User: The target is a DUF7718 domain-containing protein.

Target sequence: MRHVEFRRLLEDNIALRVEFDSERGRIIHFVAQLECQFDDDETWIAVVRYDTAHGYAHRDTMHPHQREEKTRMTMQDYNEAFTMAVNDIVGRRREYYRRYETWLKK

Starting antibody Fv, numbered sequentially along each chain: VH: QVQLQQSGAELMKPGASVKISCKATGYTFKSFTIAWVKQRPGHGLEWIGEIDALFGGANYNEKFKGKATFTADTSSNTAYMQLSSLTSEDSAVYYCARFDLMELAFDYWGQGTTLTVSS VL: DIQMTQTTSSLSASLGDRVTISCRASQDISNLLNWYQQKPDGTVKLLIYYASNLQSGVPSRFSGSGSGTDYSLTISNLEQEDIATYFCQQLKSLPSTFGGGTKLEIK

Structure prediction before any mutation:
């Protein structure tokens, strides 16, 4: 079993965190998480997380004032789910940032 | 077995546009990202950006925004980069590469496409 | 942007030698560093990812090391086919950037 963990800075205040375990090139478990800093605070806040907790791939949408929303991903192949998760986070990072920022100010 | 085959060399005039293709074989195209890299003679390598083959989402180096445009066609397993408003500074070898998000690396590269822009 | 520096632009060595190629980042890149080989014909191959992981199919005489800002590629028992230019790349932050390359020649 191979374990990988890394964090990429996508913008000064936006980062991608990834963790996965794999065997023979197949993902067993993964986490892909968008983390953001808001205002002048140096705290990194989880905004969106894809993971395989509970035995299937899903996305958690974080909210500052409500419970997180969980959405099941339709694909069953974890390698495909992981790729989609990372691409979604990287591609929509600014949209997710602004959406969470709006929720914070309410 | 993984192979990225790029289109052939191009000779272009300033102000024109060119489209470079990158055809992928030997793997599931929509499961990987394609990156684009520029190499000028006597210079190093520059990352231009990347495109998600599944959704077509592109991420560009700020230096190349407005210069490069990426597309991908999953029916032909081909990624494209268009370069617009060509100048002599665009003369270079251009590579496509498969971006493996698990390795966080460009694990397979195309053979390169030489672009020459001259009057 | 994170700047990657390979201060040695060219290097000459003999067959069988051990050579070390250095790469320095302008800030911590947390081992998110790759090494590539570009042959004289332009062919590019991944050698090392995550600073020290050997890519499948790459000879074991290649190894990577380092941490923080300082990284190295080592080639033991240099062979004729190792004539190439070697590039490092960081993927810690966007935009991804490459070192300027180190051209290896065999005496």

All structures and binding changes here are computational predictions rather than observations.

What does light L32→F do to a leucine resting against target F6?

Model: The modelled interaction gets much weaker, so the starting design remains the template. No reliable binding arrangement emerges; perhaps the ring is too bulky beside F6.

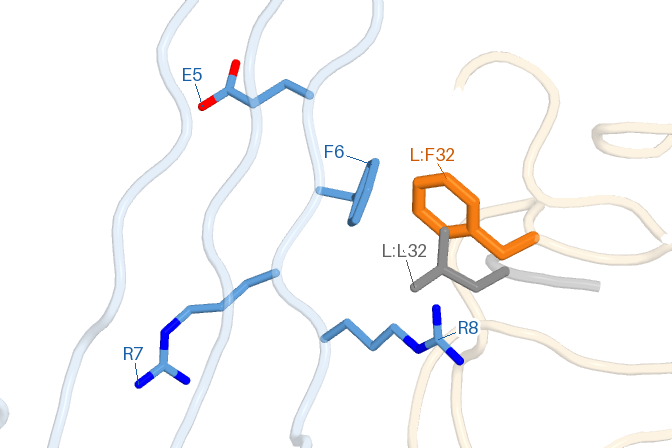
Light L32→F near target E5, F6, R7 and R8, with the old side chain gray, the new orange and target residues blue. Here and below, any dashes link polar atoms that lie close in one sampled model; only those that persist from model to model count as bonds in the text.

User: Light L91 hydrogen-bonds to target R8 through its backbone. What about L91→M?

Model: The predicted effect is positive, and the swap joins the template. The same bond persists, so the contacts don't explain the gain; flexible methionine may simply fit better.

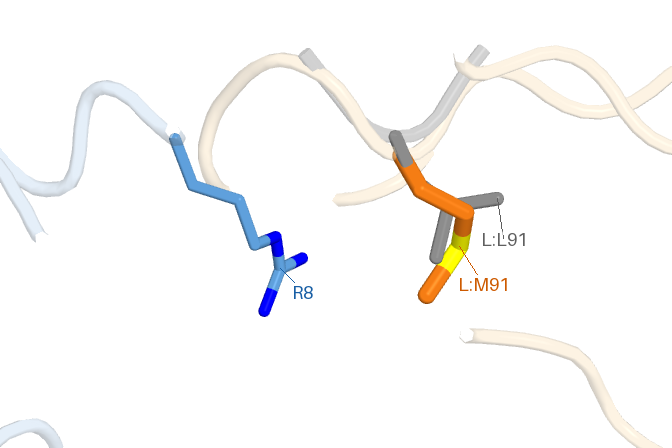
Light L91→M beside target R8.

User: Heavy L104 lies against target F6 and R8. How does L104→Y fare?

Model: The predicted effect is strongly negative, and leucine stays. The antibody has no dependable placement, possibly because tyrosine overfills this space.

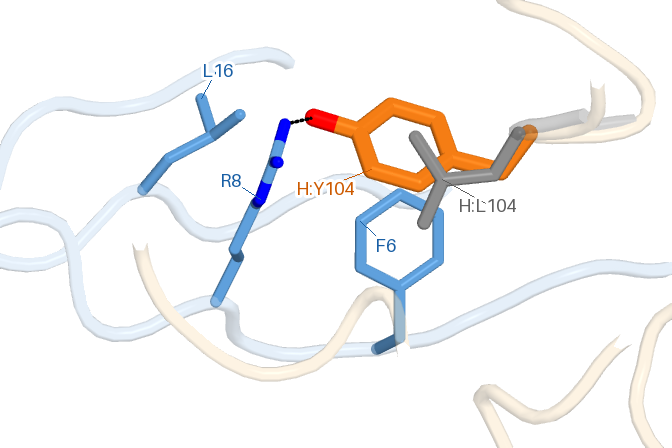
Heavy L104→Y among target F6, R8 and L16.

User: And heavy S31→N/L104→D, changing that leucine along with a serine whose backbone bonds to target T83?

Model: The modelled interaction becomes far weaker, and both swaps are dropped. The complex is too uncertain to read. Burying a charge beside target F6 could be costly, though this step isolates neither swap.

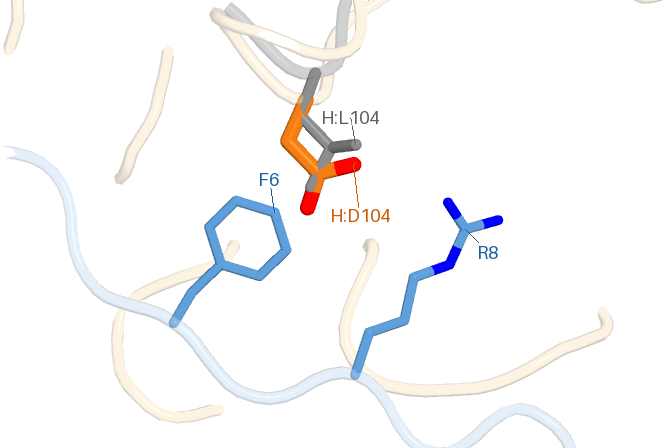
Heavy L104→D beside target F6 and R8.

User: Back at light 91, with its backbone bond to target R8, what does M91→I do?

Model: It has a large negative predicted effect, so methionine stays. Isoleucine keeps the bond and presses against R8, while heavy L104 loses its R8 contact. Heavy D52 gains a hydrogen bond to target N87. Branching near the backbone may disturb the fit around R8.

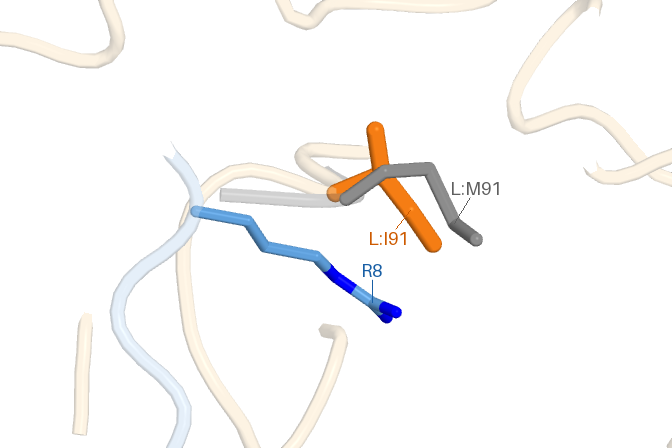
Light M91→I next to target R8.

User: Heavy S31 bonds to target T83, and heavy D52 leans on target N87. What comes of S31→K/D52→S?

Model: The modelled interaction is about the same, and the template stands. Lysine forms salt bridges with target D77 and E80 in place of the T83 bond, and serine hydrogen-bonds to N87. These polar contacts may only repay the cost of shedding water.

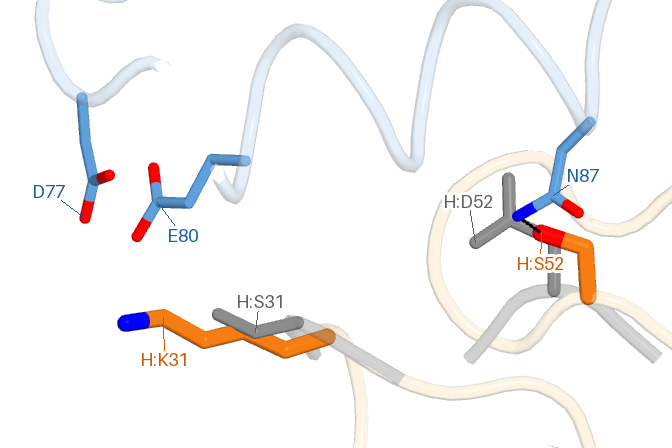
Heavy S31→K/D52→S with target D77, E80 and N87.

User: Heavy M102 nestles among target F20, I27 and F82. What about heavy S31→N/M102→I, which also replaces the serine at target T83?

Model: The modelled interaction gets weaker, so neither is kept. Asparagine bonds to target E80 instead, while isoleucine retains methionine's partners and adds target N79. A branched chain may suit this hydrophobic patch less well, but either swap could be responsible.

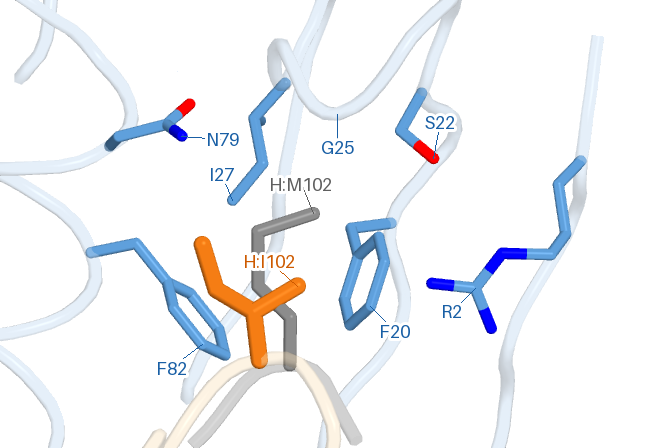
Heavy M102→I amid target F20, I27, N79 and F82.

User: Light L32 touches target F6, and light Y50 covers target V4 and F6. What happens with L32→F/Y50→S?

Model: The predicted effect is sharply negative, and the pair is discarded. No trustworthy complex appears, as with light L32→F alone, so the serine's share is unknown.

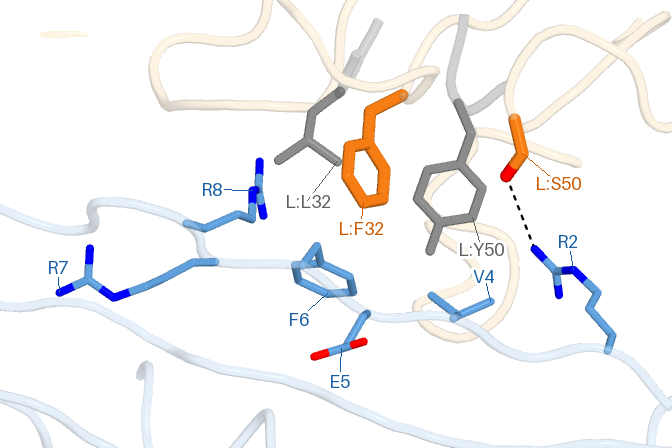
Light L32→F/Y50→S near target R2, V4, F6 and R8.

User: Heavy L101 meets target T83 and V86, and light S93 meets target L9. How about heavy L101→A/light S93→R?

Model: The modelled interaction gets stronger, and both enter the template. Each keeps its contacts, and arginine adds a salt bridge to target D12. Heavy M102 reaches target N79, though heavy S31 loses its T83 bond and heavy E62 its salt bridge to target R94. The new charge pair or less crowding against the target helix could explain the gain.

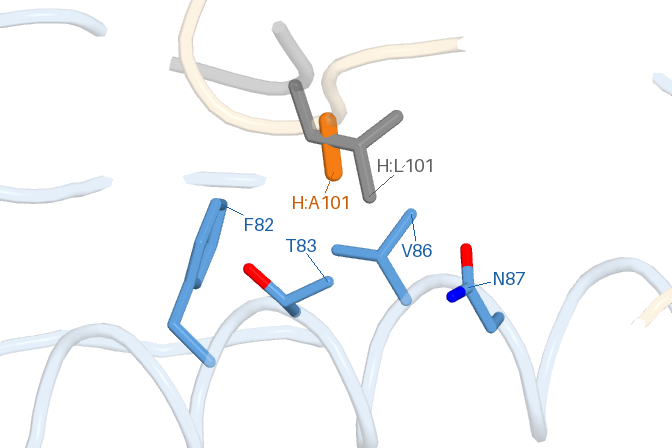
Heavy L101→A facing target F82, T83, V86 and N87.

User: Heavy D52 now just grazes target N87, while light Y50 contacts target R2, V4 and F6. What follows from heavy D52→P/light Y50→T?

Model: The predicted effect is roughly neutral, leaving the template alone. Proline still grazes N87, and threonine has no lasting target contact. Heavy S31 bonds to target E80 and heavy F32 meets target T83, perhaps offsetting the lost ring.

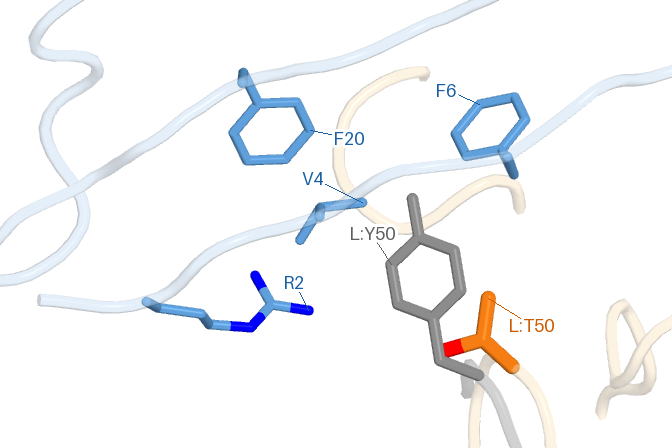
Light Y50→T near target R2, V4, F6 and F20.

User: Light L94 pairs backbone to backbone with target L9 and touches target L10. What does L94→H change?

Model: The modelled interaction weakens, so leucine remains. Histidine keeps both contacts and adds a hydrogen bond to target R8, but a polar ring is probably a poorer neighbour for L10.

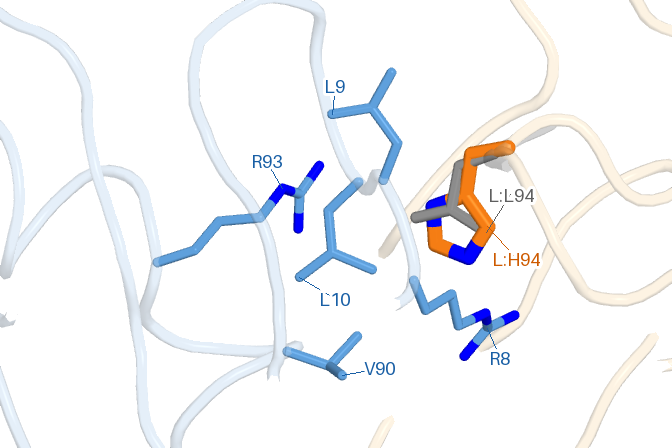
Light L94→H with target R8, L9, L10, V90 and R93.

User: Light N53 only skims target R2. And N53→S?

Model: Predicted binding hardly moves, and the swap is not adopted. Serine hydrogen-bonds to R2, but water may serve that arginine equally well.

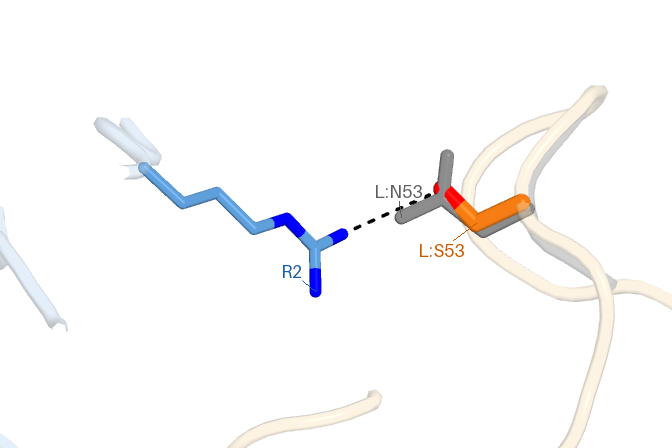
Light N53→S beside target R2.

User: Heavy A101 sits against target T83 and V86, and light L32 against target F6. What about heavy A101→V/light L32→S?

Model: This step makes the modelled interaction much weaker and is set aside. Valine adds target F82, but serine loses F6, light Y50 loses target V4, and heavy M102 loses target N79. Uncovering F6 and crowding the helix are both plausible causes.

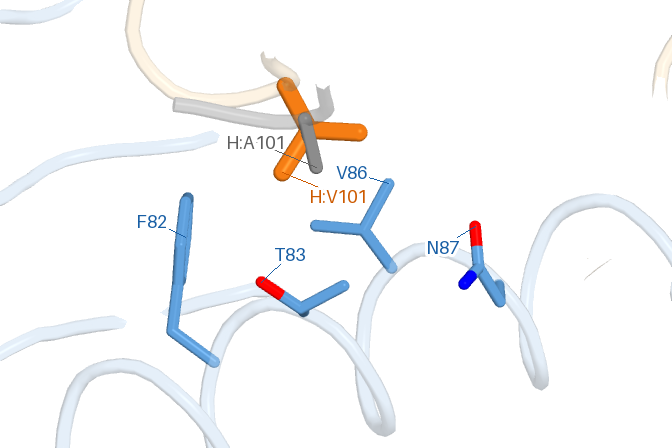
Heavy A101→V facing target F82, T83, V86 and N87.

User: Light M91 still has its backbone bond to target R8. How does M91→I fare on the present template?

Model: The predicted effect is negative, and methionine is retained. The bond survives, so the contacts offer no explanation; isoleucine's shape may again fit poorly.

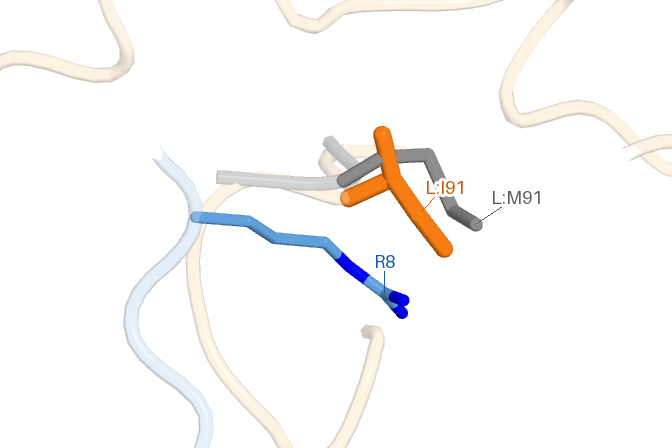
Light M91→I alongside target R8.

User: With heavy D52 brushing target N87 and light Y50 on target R2, V4 and F6, what does heavy D52→Q/light Y50→K do?

Model: The modelled interaction holds about level, and neither carries forward. Glutamine settles against N87, lysine only brushes V4, and heavy F55 leaves target M84. New contacts may compensate: heavy S31 with target E80, heavy F32 with target T83, and light N53 with R2.

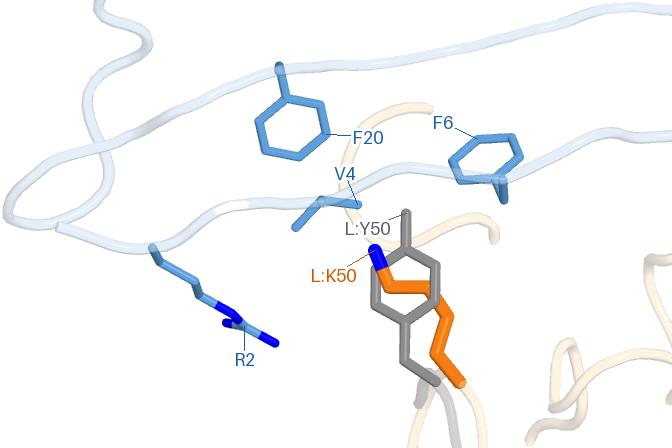
Light Y50→K near target R2, V4, F6 and F20.

User: What about light L32→W, at the leucine against target F6?

Model: The modelled interaction gets far weaker, so the template keeps leucine. Tryptophan touches F6, but light Y50 loses target V4 and F6, and heavy L104 loses target R8. The large ring seems to displace its neighbours.

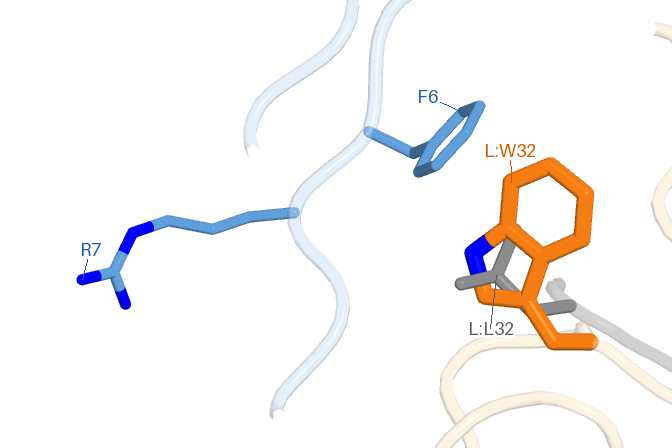
Light L32→W beside target F6 and R7.

User: Heavy F32 scarcely reaches target N87, and light M91 bonds to target R8. What comes of heavy F32→H/light M91→Q?

Model: The predicted effect is about neutral, and the template is unchanged. Histidine stays marginal, while glutamine keeps the backbone bond and adds another to R8. Its unbranched stem may mimic methionine.

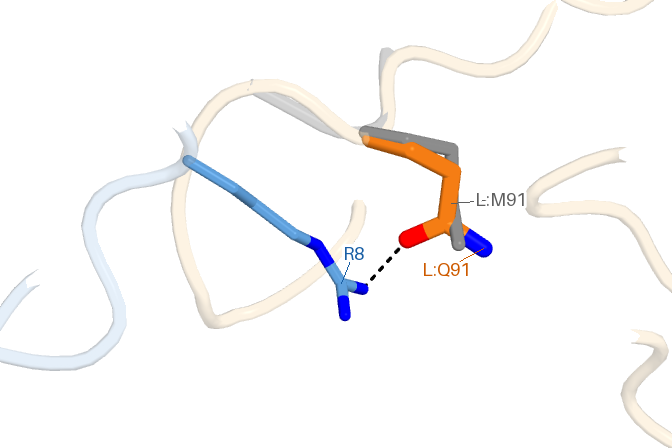
Light M91→Q next to target R8.

User: And heavy D52→T, where aspartate makes only glancing contact with target N87?

Model: The modelled interaction gets stronger, making this the template. Threonine also hardly meets N87, but heavy F32 now rests on target T83 and heavy F55 on target R92. The benefit may be indirect, through the seating of nearby loops.

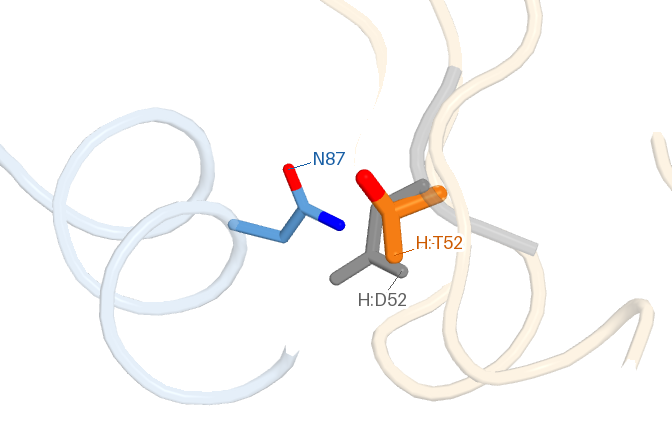
Heavy D52→T beside target N87.

User: Which design is best overall?

Model: The one with heavy D52→T/L101→A and light L91→M/S93→R. Its modelled interaction is far stronger than the starting design's, and its interface is confidently predicted.

Final sequence: VH: QVQLQQSGAELMKPGASVKISCKATGYTFKSFTIAWVKQRPGHGLEWIGEITALFGGANYNEKFKGKATFTADTSSNTAYMQLSSLTSEDSAVYYCARFDAMELAFDYWGQGTTLTVSS VL: DIQMTQTTSSLSASLGDRVTISCRASQDISNLLNWYQQKPDGTVKLLIYYASNLQSGVPSRFSGSGSGTDYSLTISNLEQEDIATYFCQQMKRLPSTFGGGTKLEIK

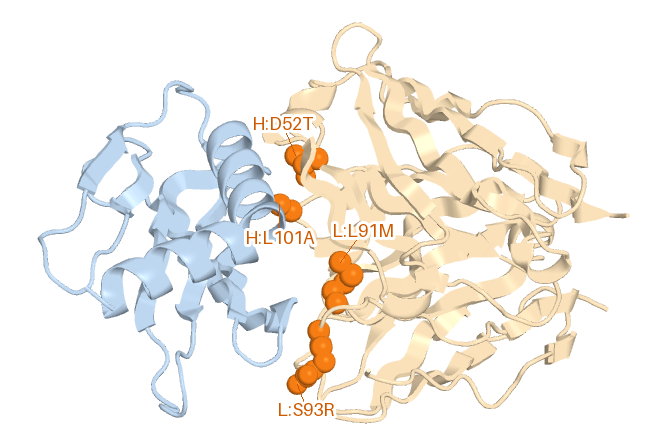
The final complex, with the target pale blue, the antibody pale orange and changed side chains as orange spheres.

User: What does this target want from a binder?

Model: The predictions favor moderately sized hydrophobic side chains on the target's strands: light L32 and heavy L104 at target F6, light L94 at target L10, and heavy M102 between target F20, I27 and helical F82. Light 91, 92 and 94 supply backbone hydrogen bonds to target R7 through L9, with flexible methionine preferred at light 91.

Along the target's helical face, heavy T33 bonds to N87, heavy F55 covers N87, D88 and R92, and threonine is favored at heavy 52. Small heavy A101 against the helix and positive light R93 at target D12 are favored as a pair.

The predictions argue against aromatic rings at light 32 or heavy 104, isoleucine at light 91 and histidine at light 94. Polar swaps around light 32 and heavy 104 also look risky, though they appear only in pairs. An extra hydrogen bond or salt bridge does not reliably strengthen predicted binding; preserving the close fit around target F6 and R8 appears to matter more.